The target is inosine triphosphate pyrophosphatase from Cryptococcus neoformans var. neoformans serotype D, an enzyme that clears noncanonical purine nucleotides.

Target sequence: MTSFVFVTGNANKLREVKAILAAGDSGIEVTSQSVDVPELQGTTQEIAIAKCKVAAEKLGTACVTEDTALCFEALNGLPGPYIKDFLANIGHEGLNTLLNGFPTTRATALCTFAYSPGPGEEPILFEGRTEGNIVPARGSKVFGWDPIFQPLEGGGRTYAEMDGEEKNKISHRYRALEKLRAYLSEQAK

The binder is a nanobody (VHH), starting from this sequence: QLQLVESGGGLVQAGGSMRLSCAASRNTDLDSMGWHRQAPGKQRELVAKIGRGFIDYADSVKGRFTISRDNTKNTVYLQMNSLKVEDTAVYYCAAINLKNDSEYWGQGTQVTVSS

Co-folded model of the target and the binder:
Amino acid sequence: MTSFVFVTGNANKLREVKAILAAGDSGIEVTSQSVDVPELQGTTQEIAIAKCKVAAEKLGTACVTEDTALCFEALNGLPGPYIKDFLANIGHEGLNTLLNGFPTTRATALCTFAYSPGPGEEPILFEGRTEGNIVPARGSKVFGWDPIFQPLEGGGRTYAEMDGEEKNKISHRYRALEKLRAYLSEQAK
Amino acid sequence: QLQLVESGGGLVQAGGSMRLSCAASRNTDLDSMGWHRQAPGKQRELVAKIGRGFIDYADSVKGRFTISRDNTKNTVYLQMNSLKVEDTAVYYCAAINLKNDSEYWGQGTQVTVSS
Repeated sequence: MTSFVFVTGNANKLREVKAILAAGDSGIEVTSQSVDVPELQGTTQEIAIAKCKVAAEKLGTACVTEDTALCFEALNGLPGPYIKDFLANIGHEGLNTLLNGFPTTRATALCTFAYSPGPGEEPILFEGRTEGNIVPARGSKVFGWDPIFQPLEGGGRTYAEMDGEEKNKISHRYRALEKLRAYLSEQAK
Repeated sequence: QLQLVESGGGLVQAGGSMRLSCAASRNTDLDSMGWHRQAPGKQRELVAKIGRGFIDYADSVKGRFTISRDNTKNTVYLQMNSLKVEDTAVYYCAAINLKNDSEYWGQGTQVTVSS
């Protein structure tokens, strides 16, 4: 039986992860715990690996961390993994303003799950991507950047204009989570 | 465990004013705070959000509502002026802590604007 801690303070994320992992009849046990990790600079992969290592050491057990990046083509992938800090400081309007003077609004939403089998082990990464464009905010305005991300597969709607079930069929998080599930299912035999 | 506590809701006549407050139960660094509302039969919508270097308002409340924040108390305020019947909703306080990847919501406070 495979068991790990999902490092999150978000009960909805935990519920989603449990539901997806349970769908494979894999016998995977998941709990959650919020863990403070350092703010890091680097590529999305470097940050995900380092964050997961710190979390595994603090927890003393197998764990999964989740990192979200929003990568603007015009900015060669920035803000990338720093999207939450950008959002907190400059908001939706500020993020759109970053693209003024550039010929493209294309962006990639990237979710990276990092799985560590335990302290001292090298984390394994699982990436999911959704292509889209940055647009002026539309739809239900929860926190986050969903209102400004218009996926190519969303029929002209932003993530915030899509219901959860529709969003999940194409989302970067769902795509990353499916890869994690497949890996863990193979490991459980 | 951080909790957000709203206060100040109630009944008010159209054209009137009301101030909502929301305080965090612990002294922690919150990256942004804000207000959302949900009218019966409608989706929850952003009303106002205050981050480190910006304030964002829904178009429907611009010029009438003012959000402010007291960083020393981790408290956010929403001053609502020139209230309309359409502003009737449950108002929820929300906040984000980026360090521990956490999103917090209050229980909500009812605002009812009567004609």

The target site includes helix residues Lys13, Lys84, Asp85, Leu87 to Ile90, His92 and Glu93, and loop residues Thr8 to Asn10, Glu39, Gly91, Lys141, Phe143 and Gly144. Numbering runs sequentially along each chain, with no antibody scheme.

All structures and binding outcomes here are computed predictions, and none comes from an experiment. Each mutant is made from, and compared with, the best design so far, called the template.

Q: What happens when the starting binder takes Ser32→Ile in CDR1, Phe54→Tyr in CDR2 and Ile96→Ala in CDR3?

A: The mutant is far more likely to bind, by the model, and becomes the template. Ile32 rests against target Phe143, which serine only grazed, and the smaller Ala96 still reaches that ring. Tyr54 keeps target Asn89, Ile90 and Gly91 but leaves Ala88. A better hydrophobic fit around Phe143 is plausible, though no replacement is tested alone.

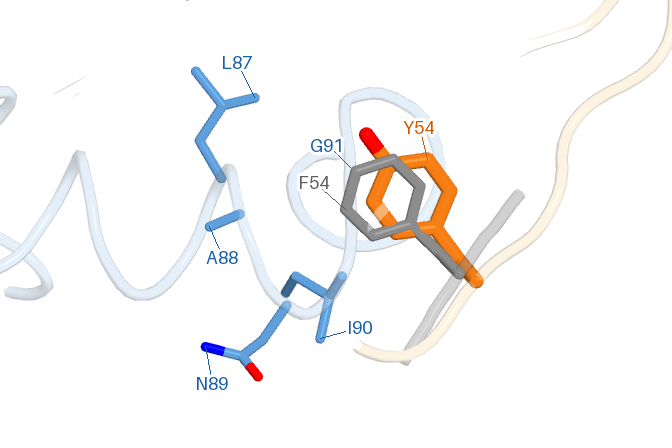
Phe54→Tyr beside target Leu87 to Gly91, with the old side chain gray, the new one orange and target residues blue. Throughout, dashed lines are the polar contacts of just the one model drawn; the text goes by what most predictions agree on, which may be fewer bonds.

Q: How does Ile32→Leu fare with Leu98→Glu and Asp101→Tyr in CDR3?

A: Predicted binding becomes far less likely. Leu98 lay against target Lys84, Leu87 and Ala88, whereas Glu98 brings a negative charge near target Asp85. Tyr101 still touches target Lys13 and Lys84 but cannot form aspartate's salt bridges, and Leu32 shifts from target Phe143 to Val142. Poorer charge matching probably contributes.

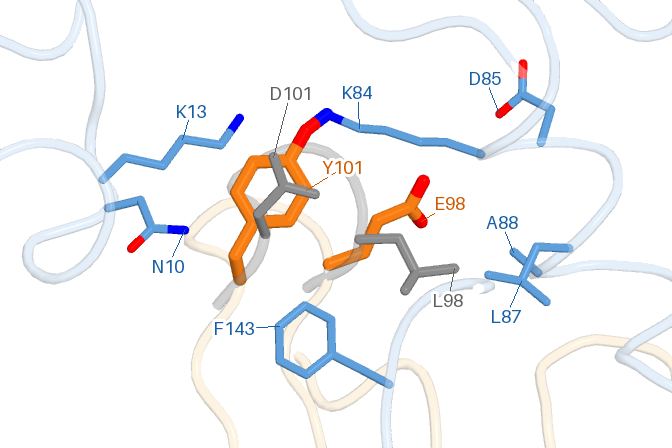
Asp101→Tyr and Leu98→Glu with target Lys13, Lys84, Asp85, Leu87 and Ala88.

Q: What follows from Gly34→Val, Lys49→His and Lys99→Glu, one in each CDR?

A: The model finds this mutant less likely to bind. Val34 gains contact with target Val142 and Phe143, but His49 loses lysine's hydrogen bond to target His92 and its contact with Phe143. At binder position 99, a salt bridge with target Glu39 gives way to a potentially repulsive pair of acids.

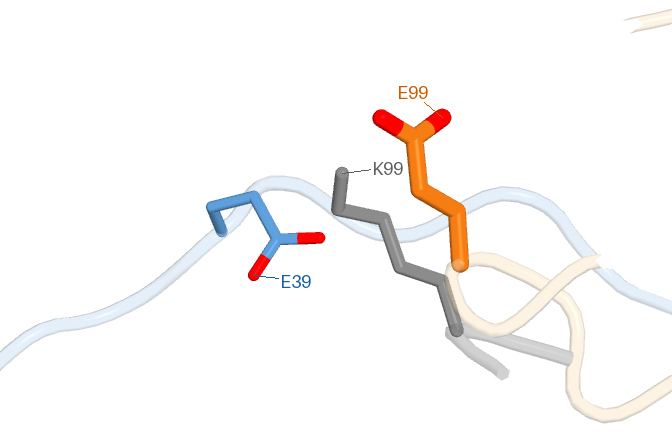
Lys99→Glu near target Glu39, with the old binder laid onto the new pose.

Q: What about Asp29→Asn in CDR1 with Ser102→Leu and Glu103→Tyr in CDR3?

A: Binding is more likely, by the model, and all three enter the template. Leu102 settles against target Asn10 and Tyr103 against target Gly144, where the old side chains hardly met the target. Binder position 29 has no lasting contact either way, so fuller CDR3 packing seems the likelier cause.

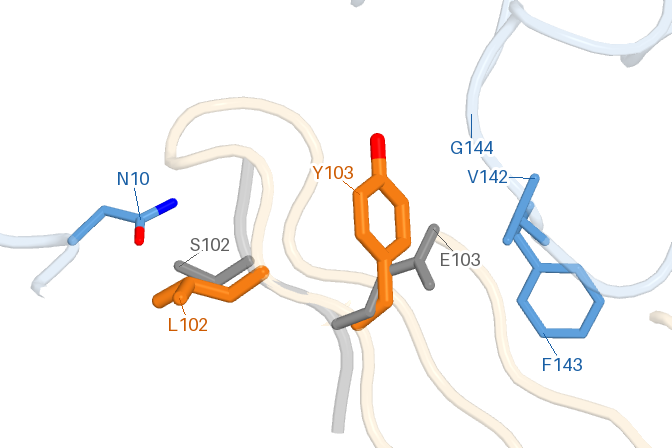
Glu103→Tyr and Ser102→Leu with target Asn10 and Val142 to Gly144.

Q: How do Ile32→Ser, Asn100→Asp and Asp101→Glu affect the binder?

A: The predicted chance of binding is about the same, and the template stays. Asp100 retains the backbone hydrogen bond to target Asn10, and Glu101 preserves the salt bridges to target Lys13 and Lys84. Ser32 lets go of target Phe143, a loss this combination apparently tolerates.

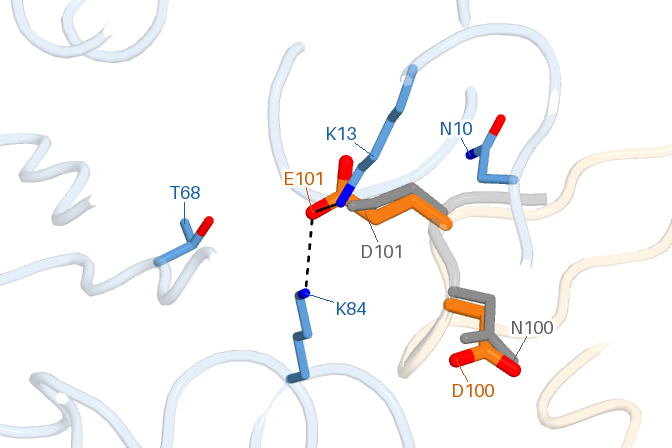
Asp101→Glu and Asn100→Asp with target Asn10, Lys13 and Lys84.

Q: What comes of Met33→Leu, Tyr54→Leu and Leu102→Glu?

A: By the model, the mutant is much less likely to bind. Leu54 still covers target Asn89 to Gly91, and binder position 33 remains marginal, but Glu102 loses leucine's packing against target Asn10. That loss or the missing aromatic ring may matter, though their effects cannot be separated.

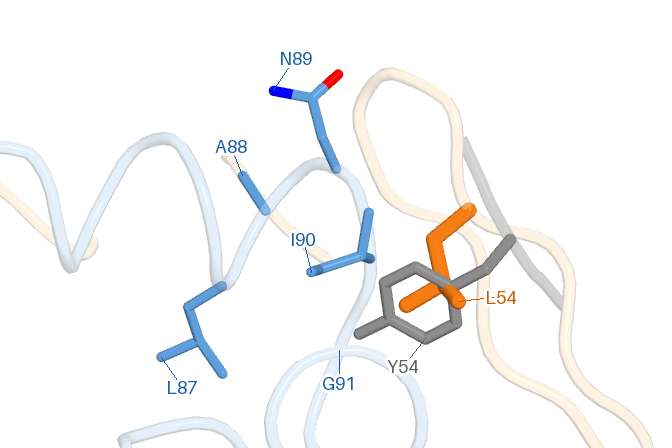
Tyr54→Leu beside target Leu87 to Gly91.

Q: How does Asp56→Lys in CDR2 do alongside Ala95→Trp and Tyr103→Asn in CDR3?

A: The computed likelihood of binding falls sharply. Lys56 turns a like-charge pairing with target Glu93 into a salt bridge, but Asn103 gives up target Gly144, and Trp95 only brushes target Phe143, as alanine did. Lost packing or ill-fitting bulk may outweigh the new ion pair.

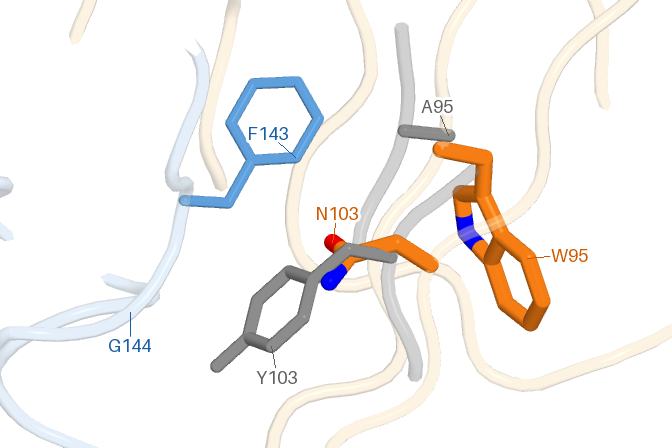
Tyr103→Asn and Ala95→Trp with target Phe143 and Gly144.

Q: What does Tyr54→Ile do alone?

A: It makes binding less likely in the model. Ile54 reaches target Ile90 and Gly91 but not Asn89, which also loses its contacts with binder Arg52 and Gly53. A flat ring may seat CDR2 along this helix end better than a branched side chain does.

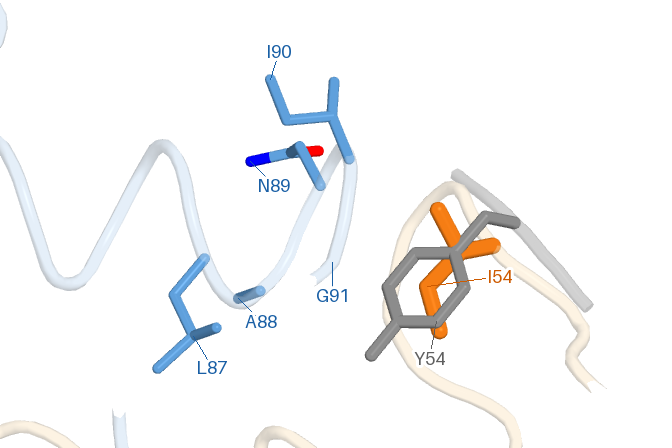
Tyr54→Ile beside target Leu87 to Gly91.

Q: What is the effect of Thr28→Ile in CDR1 with Asn100→Glu and Leu102→Gln?

A: This mutant is predicted to be less likely to bind. Glu100 and Gln102 each add a hydrogen bond to the backbone of target Gly9, while Ile28 stays off the interface. Elsewhere, binder His36 loses target Phe143 and binder Lys49 loses target His92, which may cancel the gains.

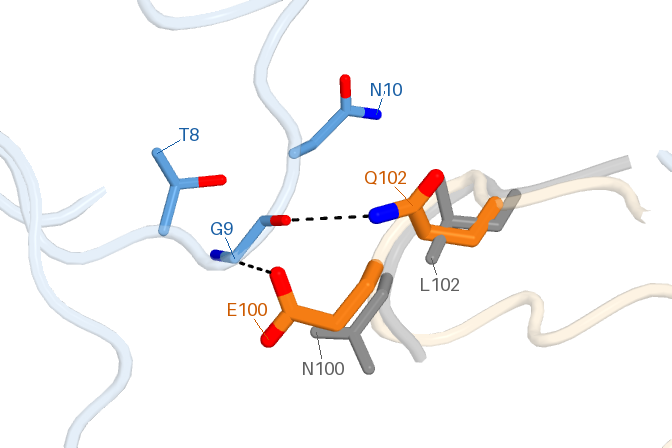
Asn100→Glu and Leu102→Gln with target Thr8 to Asn10.

Q: How does Gly53→Leu in CDR2 fare?

A: Binding is slightly less likely, by the model. Leu53 keeps the backbone hydrogen bond with target Asn89 and adds packing there, so the contacts do not explain the dip. Glycine's backbone freedom may suit this loop.

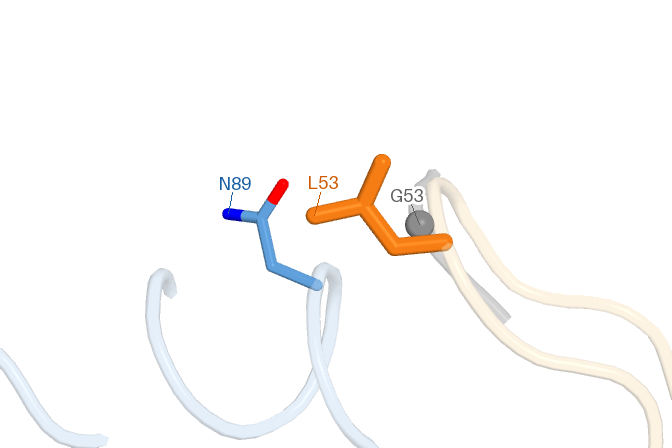
Gly53→Leu beside target Asn89.

Q: What happens with Asp31→Leu in CDR1, Tyr54→Thr and Asp56→Arg?

A: The model makes binding far less likely and cannot place the mutant reliably. In the template, Asp31 meets target Ala88, Tyr54 covers target Asn89 to Gly91, and Asp56 lies near target Glu93. With the new contacts unknown, the cause stays open.

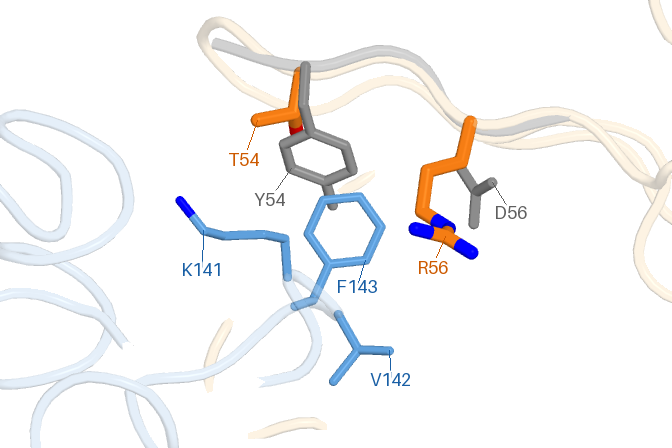
Tyr54→Thr and Asp56→Arg with target Lys141 to Phe143, the old binder laid onto the new pose.

Q: What about Arg52→Asn in CDR2 by itself?

A: The mutant is about as likely to bind as the template, by the model, and is not carried forward. Asn52 loses the salt bridge to target Asp85 but keeps the backbone hydrogen bond with target Ala88 and contact with Asn89. The salt bridge therefore seems dispensable.

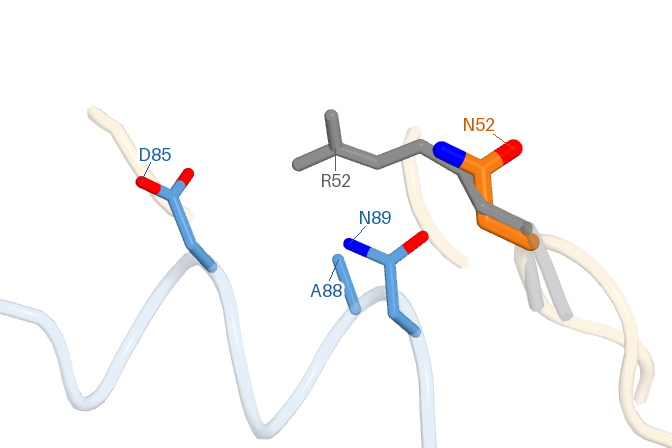
Arg52→Asn with target Asp85, Ala88 and Asn89.

Q: What results from Thr28→Ile, Asp101→Glu and Leu102→Gln?

A: Modelled binding is far less likely. Ile28 again makes no lasting contact. Glu101 holds both salt bridges but approaches the acidic target Glu66, while Gln102 trades packing against target Asn10 for a hydrogen bond to Gly9. Since Glu101 was tolerated earlier, losing Leu102, or the combination, is the stronger suspect.

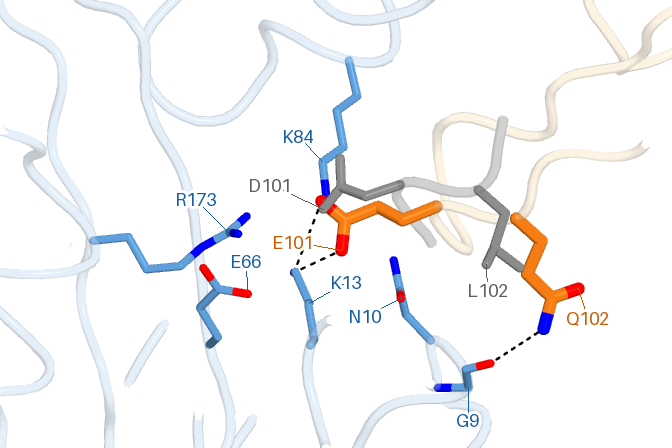
Asp101→Glu and Leu102→Gln with target Gly9, Asn10, Lys13, Glu66 and Lys84.

Q: How does the binder respond to Ala95→Val alone?

A: It becomes much less likely to bind, according to the model. Ala95 only skims target Phe143, and Val95 has no stable target contact. Yet binder Asp31 loses target Ala88, and binder Lys49 switches from target His92 to the Val142 backbone. Extra bulk here may reshape the binding face, which would also fit the Trp95 mutant.

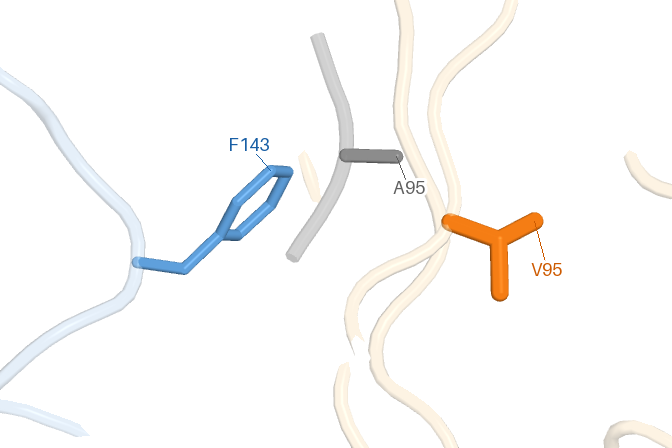
Ala95→Val near target Phe143.

Q: What do Asp31→Leu, Leu98→Asp and Lys99→Gln do together?

A: The predicted chance of binding drops steeply, and no dependable complex emerges. The template's Asp31 touches target Ala88, and its Leu98 and Lys99 backbones hydrogen-bond to target Lys84. As with Glu98, an acid may be a poor substitute for leucine against this helix, but that cannot be confirmed.

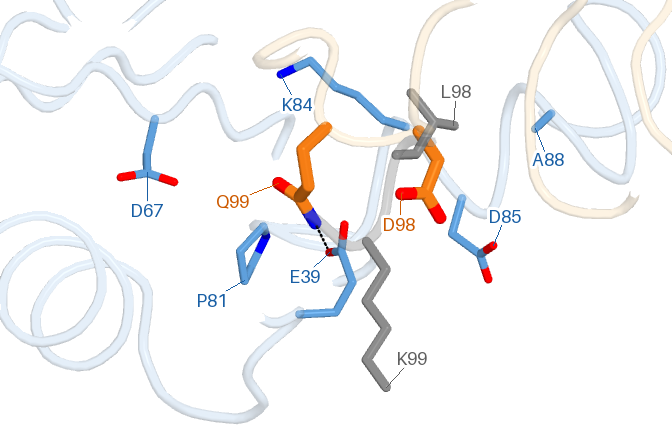
Leu98→Asp and Lys99→Gln with target Glu39, Lys84, Asp85 and Ala88, the old binder laid onto the new pose.

Q: What does Asn100→Glu do by itself?

A: By the model, binding is slightly more likely, and Glu100 joins the template. It keeps the backbone hydrogen bond to target Asn10 and adds a bond to the Gly9 backbone, plausibly through its longer reach. Its earlier setback thus probably came from pairing it with Thr28→Ile and Leu102→Gln.

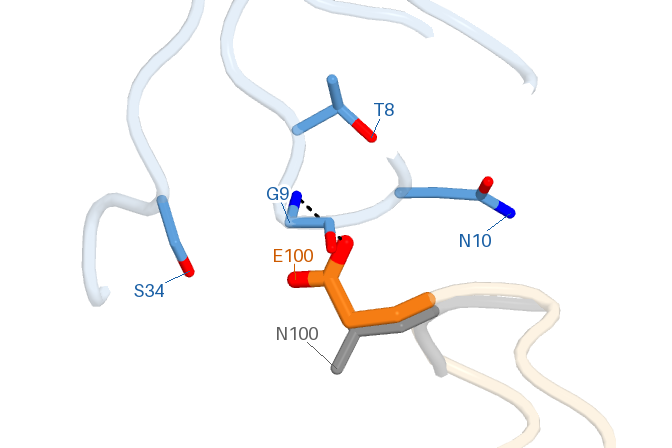
Asn100→Glu with target Thr8 to Asn10 and Ser34.

Q: How do Ala96→Glu, Glu100→Tyr and Leu102→Asn fare?

A: This mutant is far less likely to bind in the model. Glu96 loses alanine's contact with target Phe143, and binder Ile32 and His36 leave the ring too, suggesting that charge disrupts this cluster. Tyr100 drops the bond to target Gly9, and Asn102 scarcely reaches target Asn10.

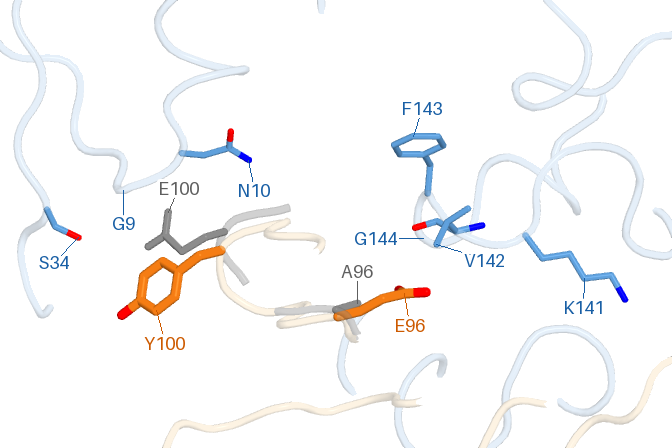
Glu100→Tyr and Ala96→Glu with target Gly9, Asn10 and Lys141 to Gly144.

Q: What follows from Arg52→Asn, Gly53→Gln and Leu102→Asn?

A: The model rates binding less likely. Gln53 touches target Asn89 without glycine's backbone hydrogen bond, and Asn102 exchanges packing against target Asn10 for a hydrogen bond. Asn52 again loses target Asp85 but was neutral alone, which points toward the other two replacements.

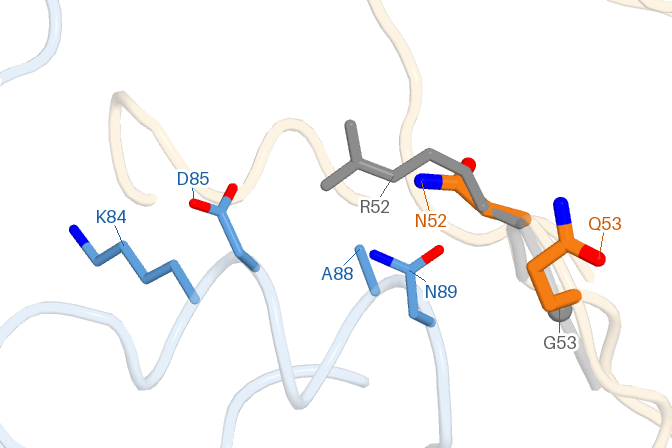
Arg52→Asn and Gly53→Gln with target Asp85, Ala88 and Asn89.

Q: What comes of Ala94→Leu, Lys99→Asp and Glu100→Thr in CDR3?

A: The mutant is less likely to bind, by the model. Leu94 still contacts target Phe143, but binder His36 and Lys49 no longer do, perhaps through crowding. Asp99 loses the backbone bond to target Lys84 and sits near the like-charged Glu39, while Thr100 forfeits the bond to target Gly9.

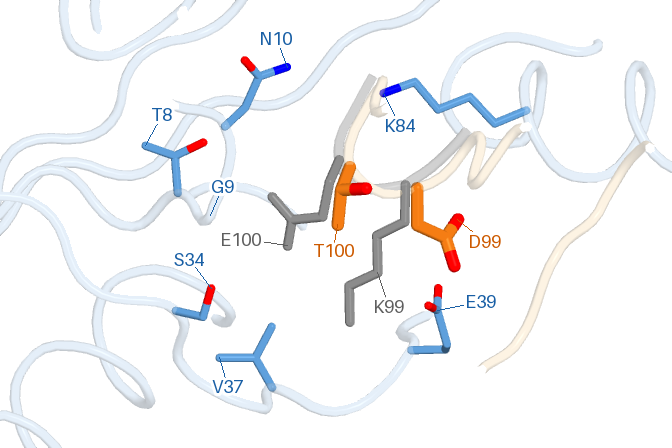
Glu100→Thr and Lys99→Asp with target Gly9, Asn10, Glu39 and Lys84.

The best design overall carries Asp29→Asn, Ser32→Ile, Phe54→Tyr, Ile96→Ala, Asn100→Glu, Ser102→Leu and Glu103→Tyr. The model finds it far more likely to bind than the starting design and is confident of its interface.

Final sequence: QLQLVESGGGLVQAGGSMRLSCAASRNTNLDIMGWHRQAPGKQRELVAKIGRGYIDYADSVKGRFTISRDNTKNTVYLQMNSLKVEDTAVYYCAAANLKEDLYYWGQGTQVTVSS

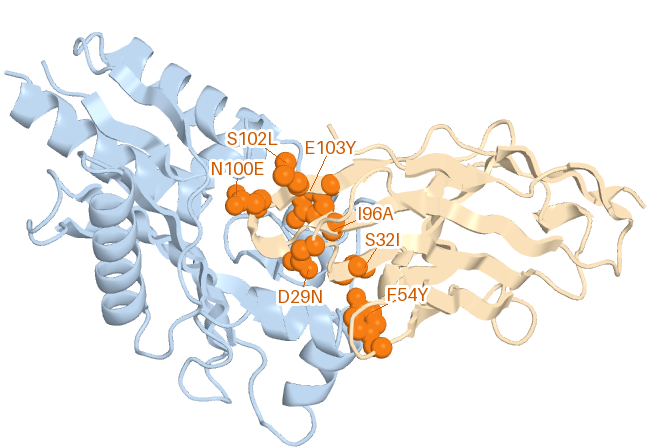
The whole final complex, with the target pale blue, the binder pale orange and side chains that differ from the start as orange spheres.

The predictions favor a binder that surrounds target Phe143 with a snug, largely nonpolar surface, here supplied by Ile32, His36, Lys49, Ala94, Ala96 and Tyr103. Alanines suit binder positions 94 to 96, with the clearest evidence at 95. Along target Lys84 to Gly91, the model prefers a binder with hydrophobic Leu98, aromatic Tyr54 and, mildly, Gly53, while position 52 can do without its charge.

Target Lys13 and Lys84 are best matched by an acid at binder position 101. Target Gly9 and Asn10 are best served by a hydrogen bond from binder Glu100 and packing from Leu102.

The predictions argue most directly against extra bulk at binder position 95 and exchanging the ring at 54 for isoleucine. On the weaker evidence of combined replacements, they also disfavor acids at 96, 98 and 99, and polar substitutes for Leu102 or Tyr103. An added hydrogen bond or salt bridge appears to help only when the surrounding packing survives.